This note concerns a universal stress protein family protein from Modestobacter roseus and a 68-residue minibinder designed against it.

Target sequence: MPAPSLLRVRRSSPVQPPEAAGPPPPGARRRLLAVVLDETDLDTLLPPAIAAAVLDDRPLTVAVLRPSPGWTIDAALVAALAVESERVTGQLTARAGARVRAAGLEPHVVVHHVRGLRGRRRATALTRALREVARRYDAEPIVRPLP

Starting binder sequence: SLEELIEEYIKNNPDDRNGFVYDLLIAYMKLKGVKSYRELSEEERREFIRGAKEGMKKYWGIDYDELQ

A model of the two together, with the target as the first chain:
Amino acid sequence: MPAPSLLRVRRSSPVQPPEAAGPPPPGARRRLLAVVLDETDLDTLLPPAIAAAVLDDRPLTVAVLRPSPGWTIDAALVAALAVESERVTGQLTARAGARVRAAGLEPHVVVHHVRGLRGRRRATALTRALREVARRYDAEPIVRPLP
Amino acid sequence: SLEELIEEYIKNNPDDRNGFVYDLLIAYMKLKGVKSYRELSEEERREFIRGAKEGMKKYWGIDYDELQ
């Protein structure tokens, strides 16, 4: 098996659970989308996003954005970084779900891996990721400050 | 009552509007003895939404419906 094919093995499940696979009916309120990068966002961005979902009576999707792994030839380092990255992803996802559930909303938390999140073009990478996640889940990004 | 919860939040957090609606919701759900917003009756949900919007306007001058 060629090494590029192994590196491109894309048989792993998609990162987005297809909870809302079908198109929404006409007139259905679109989902709201909140993005979470770290624990600070859980405390500062998520409560206002949950509030918006309640006030607007709209479903909420929380997208946990994680950096895509970079290239390296050190297999032991790659494995260690993957384990740590999975641990962090799991914590953010669980805590985001817990906050949504505490408000009594149905949690819908997805993970999206973003290229360039650690580079000098971080803002561009975030904007692209936001647009892709919004399109994928047919969701409206929350961009206004809320109480 | 919801009004009492709002007044208590403002008294204890006069400058913290960011968590107002979320924390008020948690407190209201505890007051009503429910674990889910959807377990509130439709009337209770409407009461909460109205009170939260009125509180935002009264204490911070925010008209939530105009933010749309």

All structures here are computed models, and every verdict on binding is drawn from those models and the scores of their interfaces, not from measurement.

### Variant 1: Ala52 to Leu, Met56 to Lys

The parent, meaning the best design so far, is at this point the starting binder. Both changes lie on its helix 3. Ala52 sits lightly against the target's Leu55, while Met56 packs against the target's Pro147.

The variant scores far below the parent, which is kept. The model no longer places the binder reliably, so there are no new contacts to read. One likely factor is the lysine, which puts a charge where a greasy side chain met a proline, but the two changes are not separated.

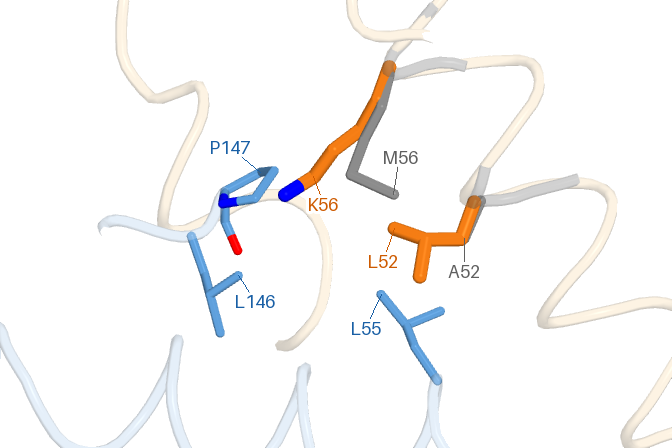
Ala52 to Leu and Met56 to Lys, laid onto the parent's pose, near target Leu55, Leu146 and Pro147; old side chains are gray, new ones orange and target residues blue. Throughout, dashed lines are the polar contacts of just the one model drawn; some don't hold up in repeat predictions, and the text doesn't count them.

### Variant 2: Tyr22 to Gln, Lys35 to Tyr, Arg38 to His

Tyr22, on binder helix 2, packs on the target's Pro47, Ile50 and Ala103, and its side chain hydrogen-bonds to the backbone of target Arg99. In the loop that follows, Lys35 lies at the edge of target Gly104, and Arg38 forms a salt bridge with target Asp57.

This variant ranks higher and becomes the new parent, carrying all three changes. Gln22 still packs on Ile50 and Ala103 but loses the bond to Arg99. Tyr35 adds little contact, and His38 has no steady partner. Elsewhere, binder Tyr37 and Arg45 now engage Asp57. Arg45 may make up for the lost charge pairing, though the contacts don't show which change helps.

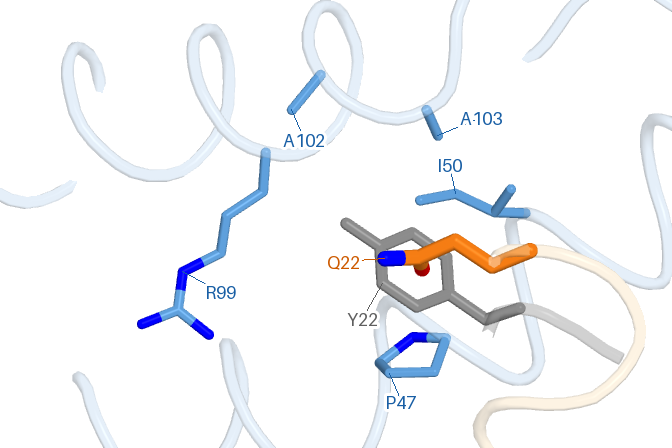
Tyr22 to Gln, with target Pro47, Ile50, Arg99, Ala102 and Ala103.

### Variant 3: Phe48 to Tyr

Phe48, on binder helix 3, packs its ring against the target's Val54. The change keeps the ring and adds a hydroxyl group.

Predicted affinity falls by a large margin, and the parent stands. No dependable docked arrangement comes out of the model. Since this is a single change, the loss belongs to it; the likely reason is that a polar group is poorly suited to a contact with valine.

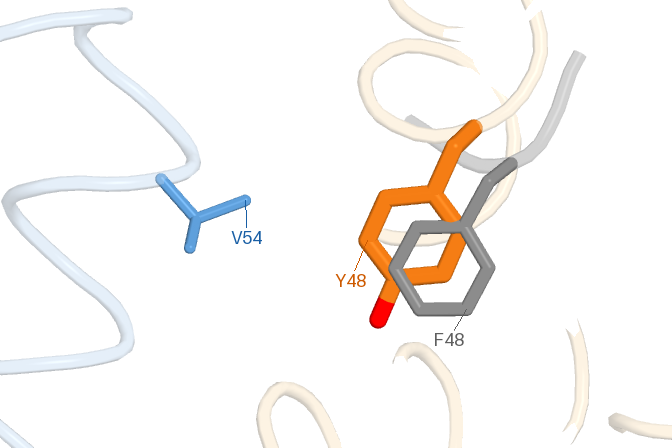
Phe48 to Tyr, beside target Val54.

### Variant 4: Leu25 to Phe, Met29 to Arg, Tyr64 to Leu

Two of these positions are on binder helix 2: Leu25 packs on target Val54, and Met29 on target Gly104. The third, Tyr64, is in the binder's last loop, where it packs on target Leu55, Asp56 and Arg144 and hydrogen-bonds to Asp56 and Arg144.

The variant is a far poorer predicted binder, so none of the changes is kept. Its position on the target is too uncertain to interpret. Leucine at 64 cannot form the hydrogen bonds that tyrosine made, which may contribute, but the three changes cannot be told apart.

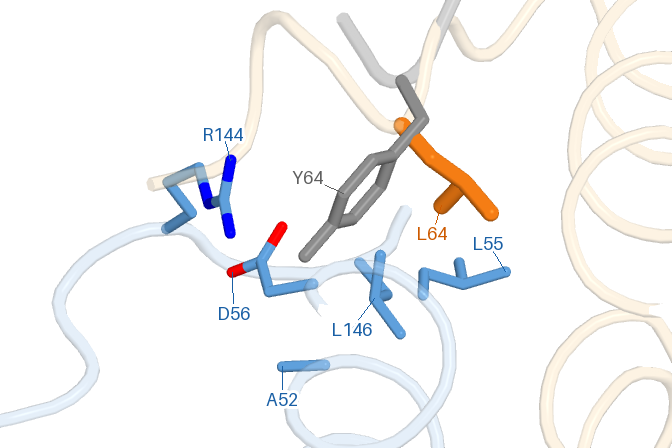
Tyr64 to Leu, laid onto the parent's pose, near target Ala52, Leu55, Asp56, Arg144 and Leu146.

### Variant 5: Asn18 to Phe, Gln22 to Tyr

Both changes are on binder helix 2. Asn18 makes slight contact with the target's Asp43, Thr44, Pro47 and Pro48. Gln22 packs on target Ile50 and Ala103, and the change restores the tyrosine of the starting binder.

This variant is predicted to bind more tightly than the parent and replaces it, with both changes carried forward. Phe18 now packs on target Pro48 and Pro147. Tyr22 regains Pro47 and the hydrogen bond to the backbone of Arg99, and binder Arg17 gains one to the backbone of Pro147. Aromatic rings suit proline surfaces, a plausible reason for the gain, although the pair was tested together.

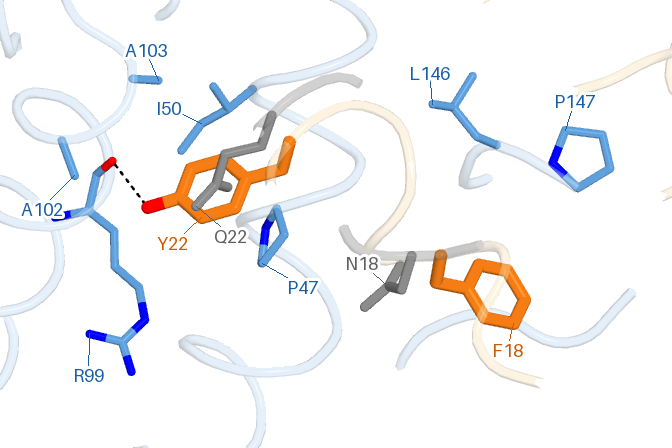
Asn18 to Phe and Gln22 to Tyr, with target Pro47, Ile50, Arg99, Ala102, Ala103, Leu146 and Pro147.

### Variant 6: Arg17 to Trp

Arg17, near the start of binder helix 2, packs on target Pro147, and its side chain hydrogen-bonds to that residue's backbone.

The variant ranks lower, and the parent is retained. Trp17 does find packing, on target Pro48, Ala51 and Pro147, but the bond to the Pro147 backbone is gone. Binder Tyr22 also loses its hydrogen bond to the backbone of Arg99. The added hydrophobic surface probably does not repay the lost polar contacts.

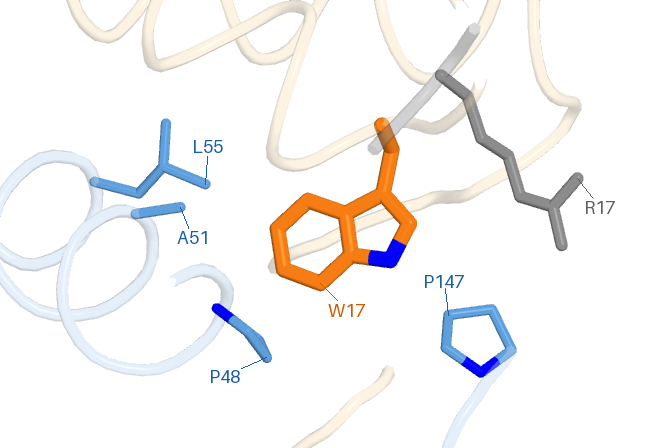
Arg17 to Trp, with the parent binder laid onto the variant's pose, near target Pro48, Ala51, Leu55 and Pro147.

### Variant 7: Arg17 to Met, Phe18 to Tyr, Met29 to Ile

All three positions are on binder helix 2. Arg17 contacts target Pro147 as before, Phe18 packs on target Pro48 and Pro147, and Met29 packs on target Ala103 and Gly104.

Scores drop far below the parent's, and the changes are discarded. The binder's placement is not predicted with any certainty. Methionine at 17 cannot replace arginine's hydrogen bond, a possible factor, but the blame cannot be divided among the three.

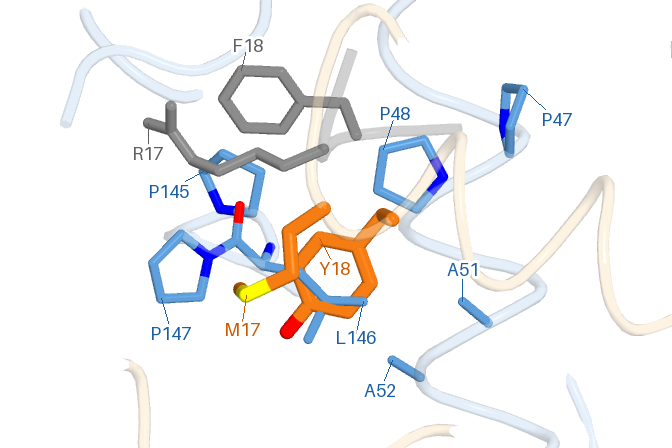
Arg17 to Met and Phe18 to Tyr, laid onto the parent's pose, near target Pro47, Pro48, Ala51, Ala52, Pro145, Leu146 and Pro147.

### Variant 8: Ala52 to Tyr, Tyr64 to Asn

Ala52, on binder helix 3, lies lightly against target Leu55. Tyr64, in the last loop, packs on target Leu55, Asp56 and Leu146 and hydrogen-bonds to Asp56.

Here too the predicted binding is far weaker, and the parent remains. The model offers no trustworthy pose. The change at 52 brings a large ring to a place held by a very small side chain, and crowding is one possible reason; the loss of the ring at 64 may matter as well.

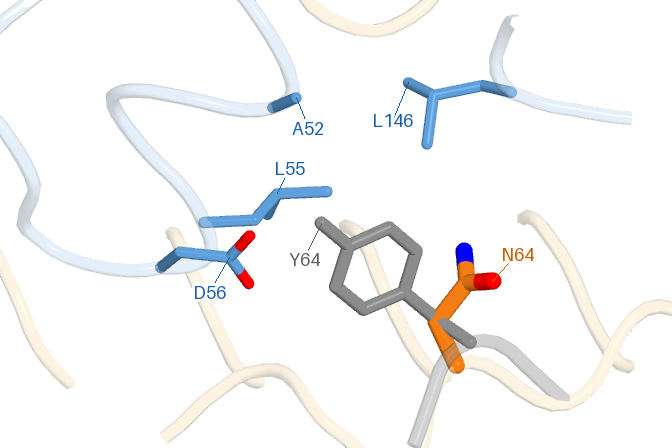
Tyr64 to Asn, laid onto the parent's pose, near target Ala52, Leu55, Asp56 and Leu146.

### Variant 9: Ser36 to Ile, Phe48 to Asp, Ala52 to Met

Ser36, in the loop after binder helix 2, just reaches target Gly104. On helix 3, Phe48 packs on target Val54 and Ala52 rests lightly near target Leu55.

The variant ranks far lower and is not adopted. Where the binder would sit is unclear. Aspartate at 48 replaces a hydrophobic ring with a charge beside valine, probably an unfavorable exchange, though the other two changes may share in the loss.

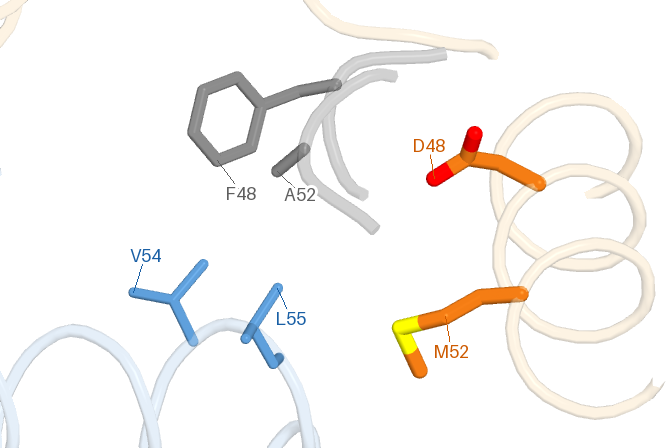
Phe48 to Asp and Ala52 to Met, laid onto the parent's pose, near target Val54 and Leu55.

### Variant 10: Phe18 to His, Tyr22 to Ser, Gln68 to Ile

On binder helix 2, Phe18 packs on target Pro48 and Pro147, and Tyr22 packs on target Pro47, Ile50, Arg99 and Ala103 while bonding to the Arg99 backbone. Gln68, at the binder's end, hydrogen-bonds to target Asp56.

Predicted affinity falls steeply, and the parent stays in place. This time the contacts can be read. His18 packs on Pro48 and Leu146, Ser22 merely grazes Pro47 and Ile50, and Ile68 lies near Arg144 without the bond to Asp56. Serine is probably too small to fill tyrosine's place, but the changes were made together.

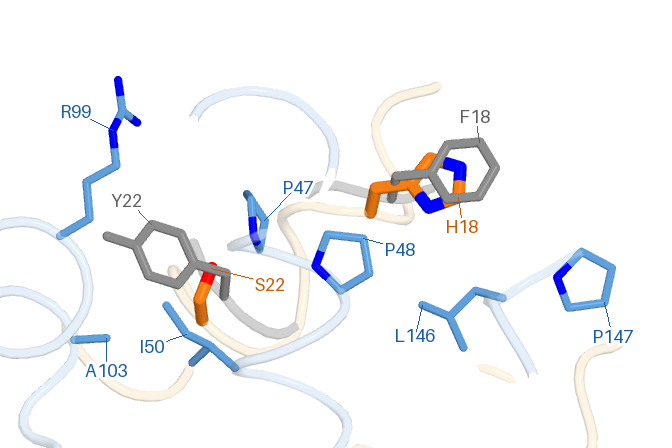
Phe18 to His and Tyr22 to Ser, with target Pro47, Pro48, Ile50, Arg99, Ala103, Leu146 and Pro147.

### Variant 11: Ser36 to Tyr, Lys53 to Trp, Tyr64 to Phe

Ser36 touches target Gly104 lightly, and Lys53, on binder helix 3, does the same with target Leu55. Tyr64 packs on target Leu55, Asp56 and Leu146 and hydrogen-bonds to Asp56.

The result is a much poorer predicted binder, and nothing is carried forward. No pose is firm enough to describe. Phenylalanine at 64 keeps the ring but lacks the hydroxyl needed for the bond to Asp56, a possible cause that this grouping cannot confirm.

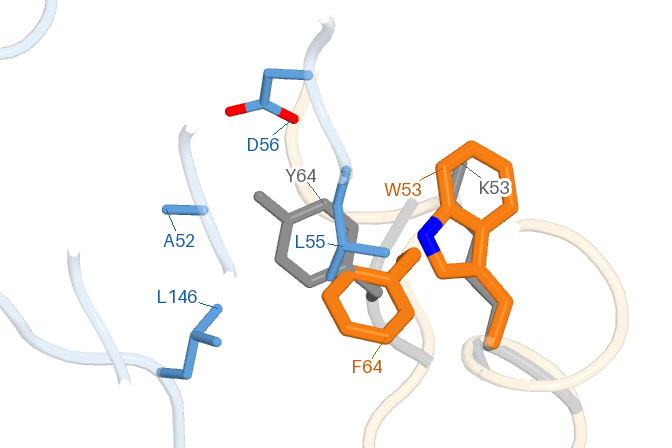
Lys53 to Trp and Tyr64 to Phe, laid onto the parent's pose, near target Ala52, Leu55, Asp56 and Leu146.

### Variant 12: Arg17 to Asp, Tyr22 to Phe, Leu25 to Arg

These three lie along binder helix 2. Arg17 packs on target Pro147 and bonds to its backbone, Tyr22 has the contacts described for variant 10, and Leu25 packs on target Val54 and Ala103.

The variant scores far below the parent, which is kept. Its docking is unresolved. Arginine at 25 would set a charge against valine and alanine, a likely handicap, but its share of the loss is unknown.

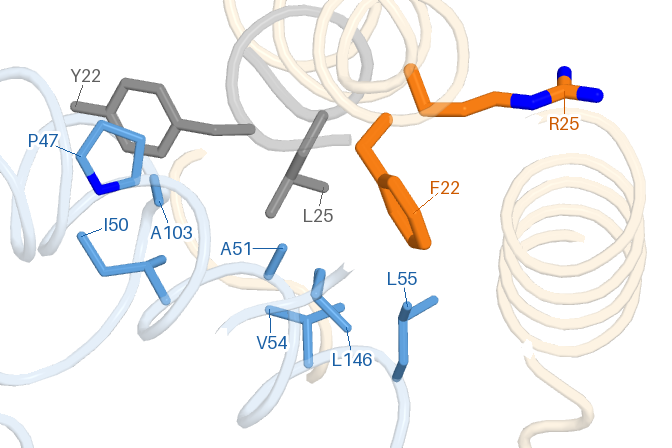
Tyr22 to Phe and Leu25 to Arg, laid onto the parent's pose, near target Pro47, Ile50, Ala51, Val54, Leu55, Ala103 and Leu146.

### Variant 13: Arg17 to Pro

Arg17 is changed alone again, its side chain still packing on target Pro147 and bonding to that residue's backbone.

Binding is predicted to be far weaker, so arginine stays. Pro17 has no steady contact with the target. Binder Tyr22 loses its bond to the Arg99 backbone, and Leu25 and Ile26 lose their packing on target Val54 and Ala102. Proline is short and uncharged and cannot make arginine's hydrogen bond, which probably accounts for part of the drop.

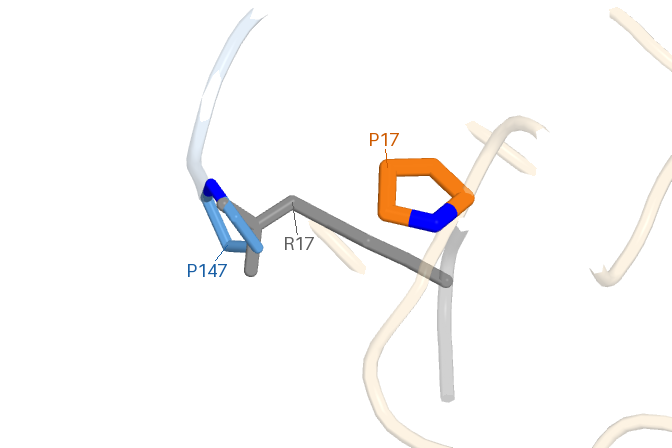
Arg17 to Pro, with the parent binder laid onto the variant's pose, near target Pro147.

### Variant 14: Ile26 to Glu, Ile49 to Val

Ile26, on binder helix 2, packs on target Ala102. Ile49, on helix 3, packs on target Leu55.

The variant ranks far below the parent and is dropped. The model cannot settle how it would dock. Glutamate places a charge against alanine, the more drastic of the two changes and perhaps the more harmful, but they are not tested apart.

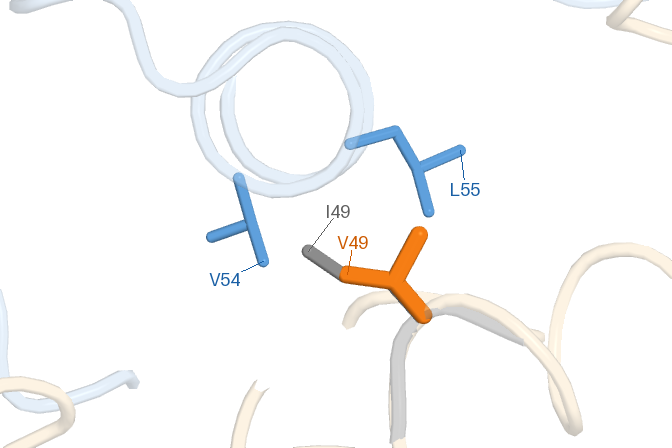
Ile49 to Val, laid onto the parent's pose, near target Val54 and Leu55.

### Variant 15: Phe48 to Trp, Ile62 to Met, Leu67 to Trp

Phe48 packs on target Val54 from binder helix 3. Ile62 and Leu67, both in the closing loop, pack on target Pro147.

Predicted affinity is again far lower, and the parent is unchanged. The predicted pose is too unsure to yield contacts. All three replacements are hydrophobic, so polarity is an unlikely explanation; the extra bulk of two tryptophans may be hard to fit.

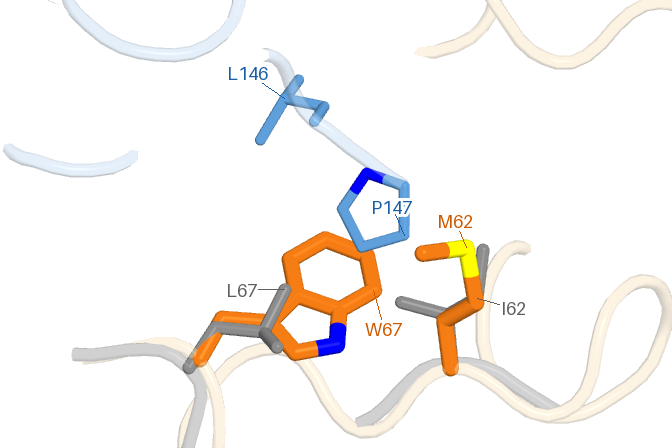
Ile62 to Met and Leu67 to Trp, laid onto the parent's pose, near target Leu146 and Pro147.

### Variant 16: Phe18 to Tyr, Ile49 to Val, Ile62 to Met

Phe18 packs on target Pro48 and Pro147, Ile49 on target Leu55, and Ile62 on target Pro147.

This variant is a poorer predicted binder, and the parent holds. Tyr18 packs on Leu146 and Pro147 but leaves Pro48. Val49 makes only slight contact with Val54 and Leu55, plausibly because it is smaller, while Met62 keeps Pro147. Binder Arg17 and Gln68 lose their hydrogen bonds to the Pro147 backbone and to Asp56. No single change can be held responsible.

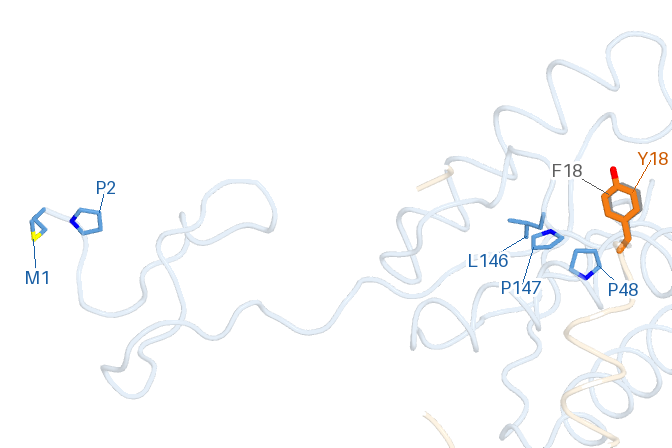
Phe18 to Tyr, with target Met1, Pro2, Pro48, Leu146 and Pro147.

### Variant 17: Ser36 to Gln

Ser36, in the loop after binder helix 2, makes slight contact with target Gly104.

The variant scores above the parent and takes its place. Gln36 touches Gly104 no more firmly than serine did, and binder Tyr64 and Leu67 lose packing on target Leu146 and Pro147. The contacts do not explain the gain.

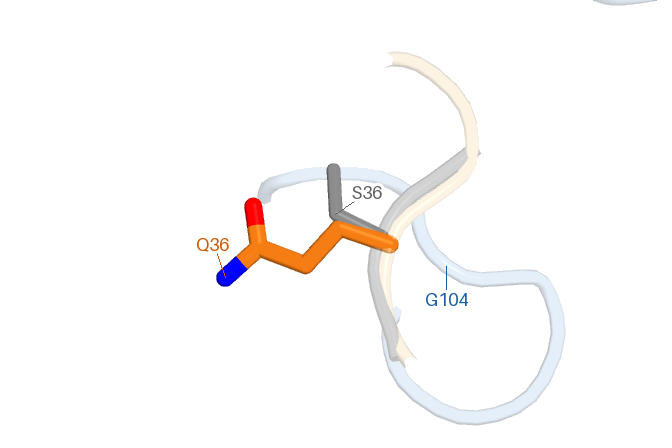
Ser36 to Gln, beside target Gly104.

### Final design

Variant 17 is the best design overall and is predicted to bind far more tightly than the starting binder. It differs from it by Asn18 to Phe, Lys35 to Tyr, Ser36 to Gln and Arg38 to His.

Final binder sequence: SLEELIEEYIKNNPDDRFGFVYDLLIAYMKLKGVYQYHELSEEERREFIRGAKEGMKKYWGIDYDELQ

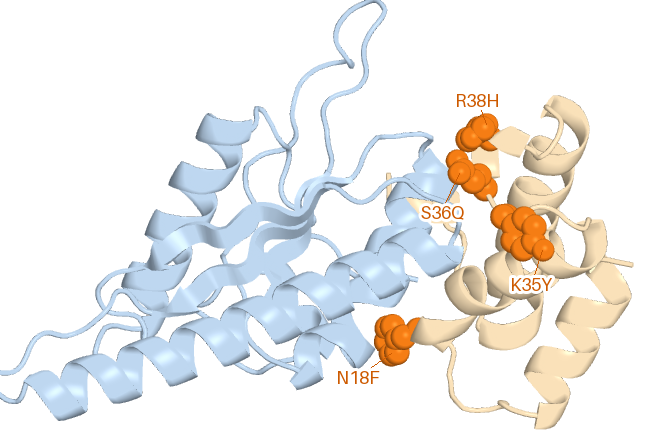
The whole final complex, with the target in pale blue, the binder in pale orange and the side chains that differ from the start as orange spheres.

### What this target favors in a binder

The predictions favor a hydrophobic face on binder helices 2 and 3, set against the target's Val54, Leu55, Ala102, Ala103 and Pro147. Leu25, Ile26, Met29, Ile49 and Met56 supply it, and groups of changes that put a charge at 25, 26, 29 or 56 all fare far worse. Position 48 calls for phenylalanine: tyrosine alone is strongly disfavored, and aspartate and tryptophan fail in company.

Position 17 favors arginine, which can both pack on Pro147 and bond to its backbone; tryptophan and proline each lose ground on their own. At 18, phenylalanine suits the prolines, though it arrived alongside Tyr22. Tyrosine at 22 combines packing with a bond to the Arg99 backbone. Glutamine also appeared there in an improved design, so tyrosine is not strictly required.

Tyr64 and Gln68 can hydrogen-bond to Asp56 and are best left alone, as is the small Ala52, although their replacements were tested only in groups. Glutamine at 36 helps for reasons the contacts do not reveal, and the separate worth of Tyr35 and His38 remains open.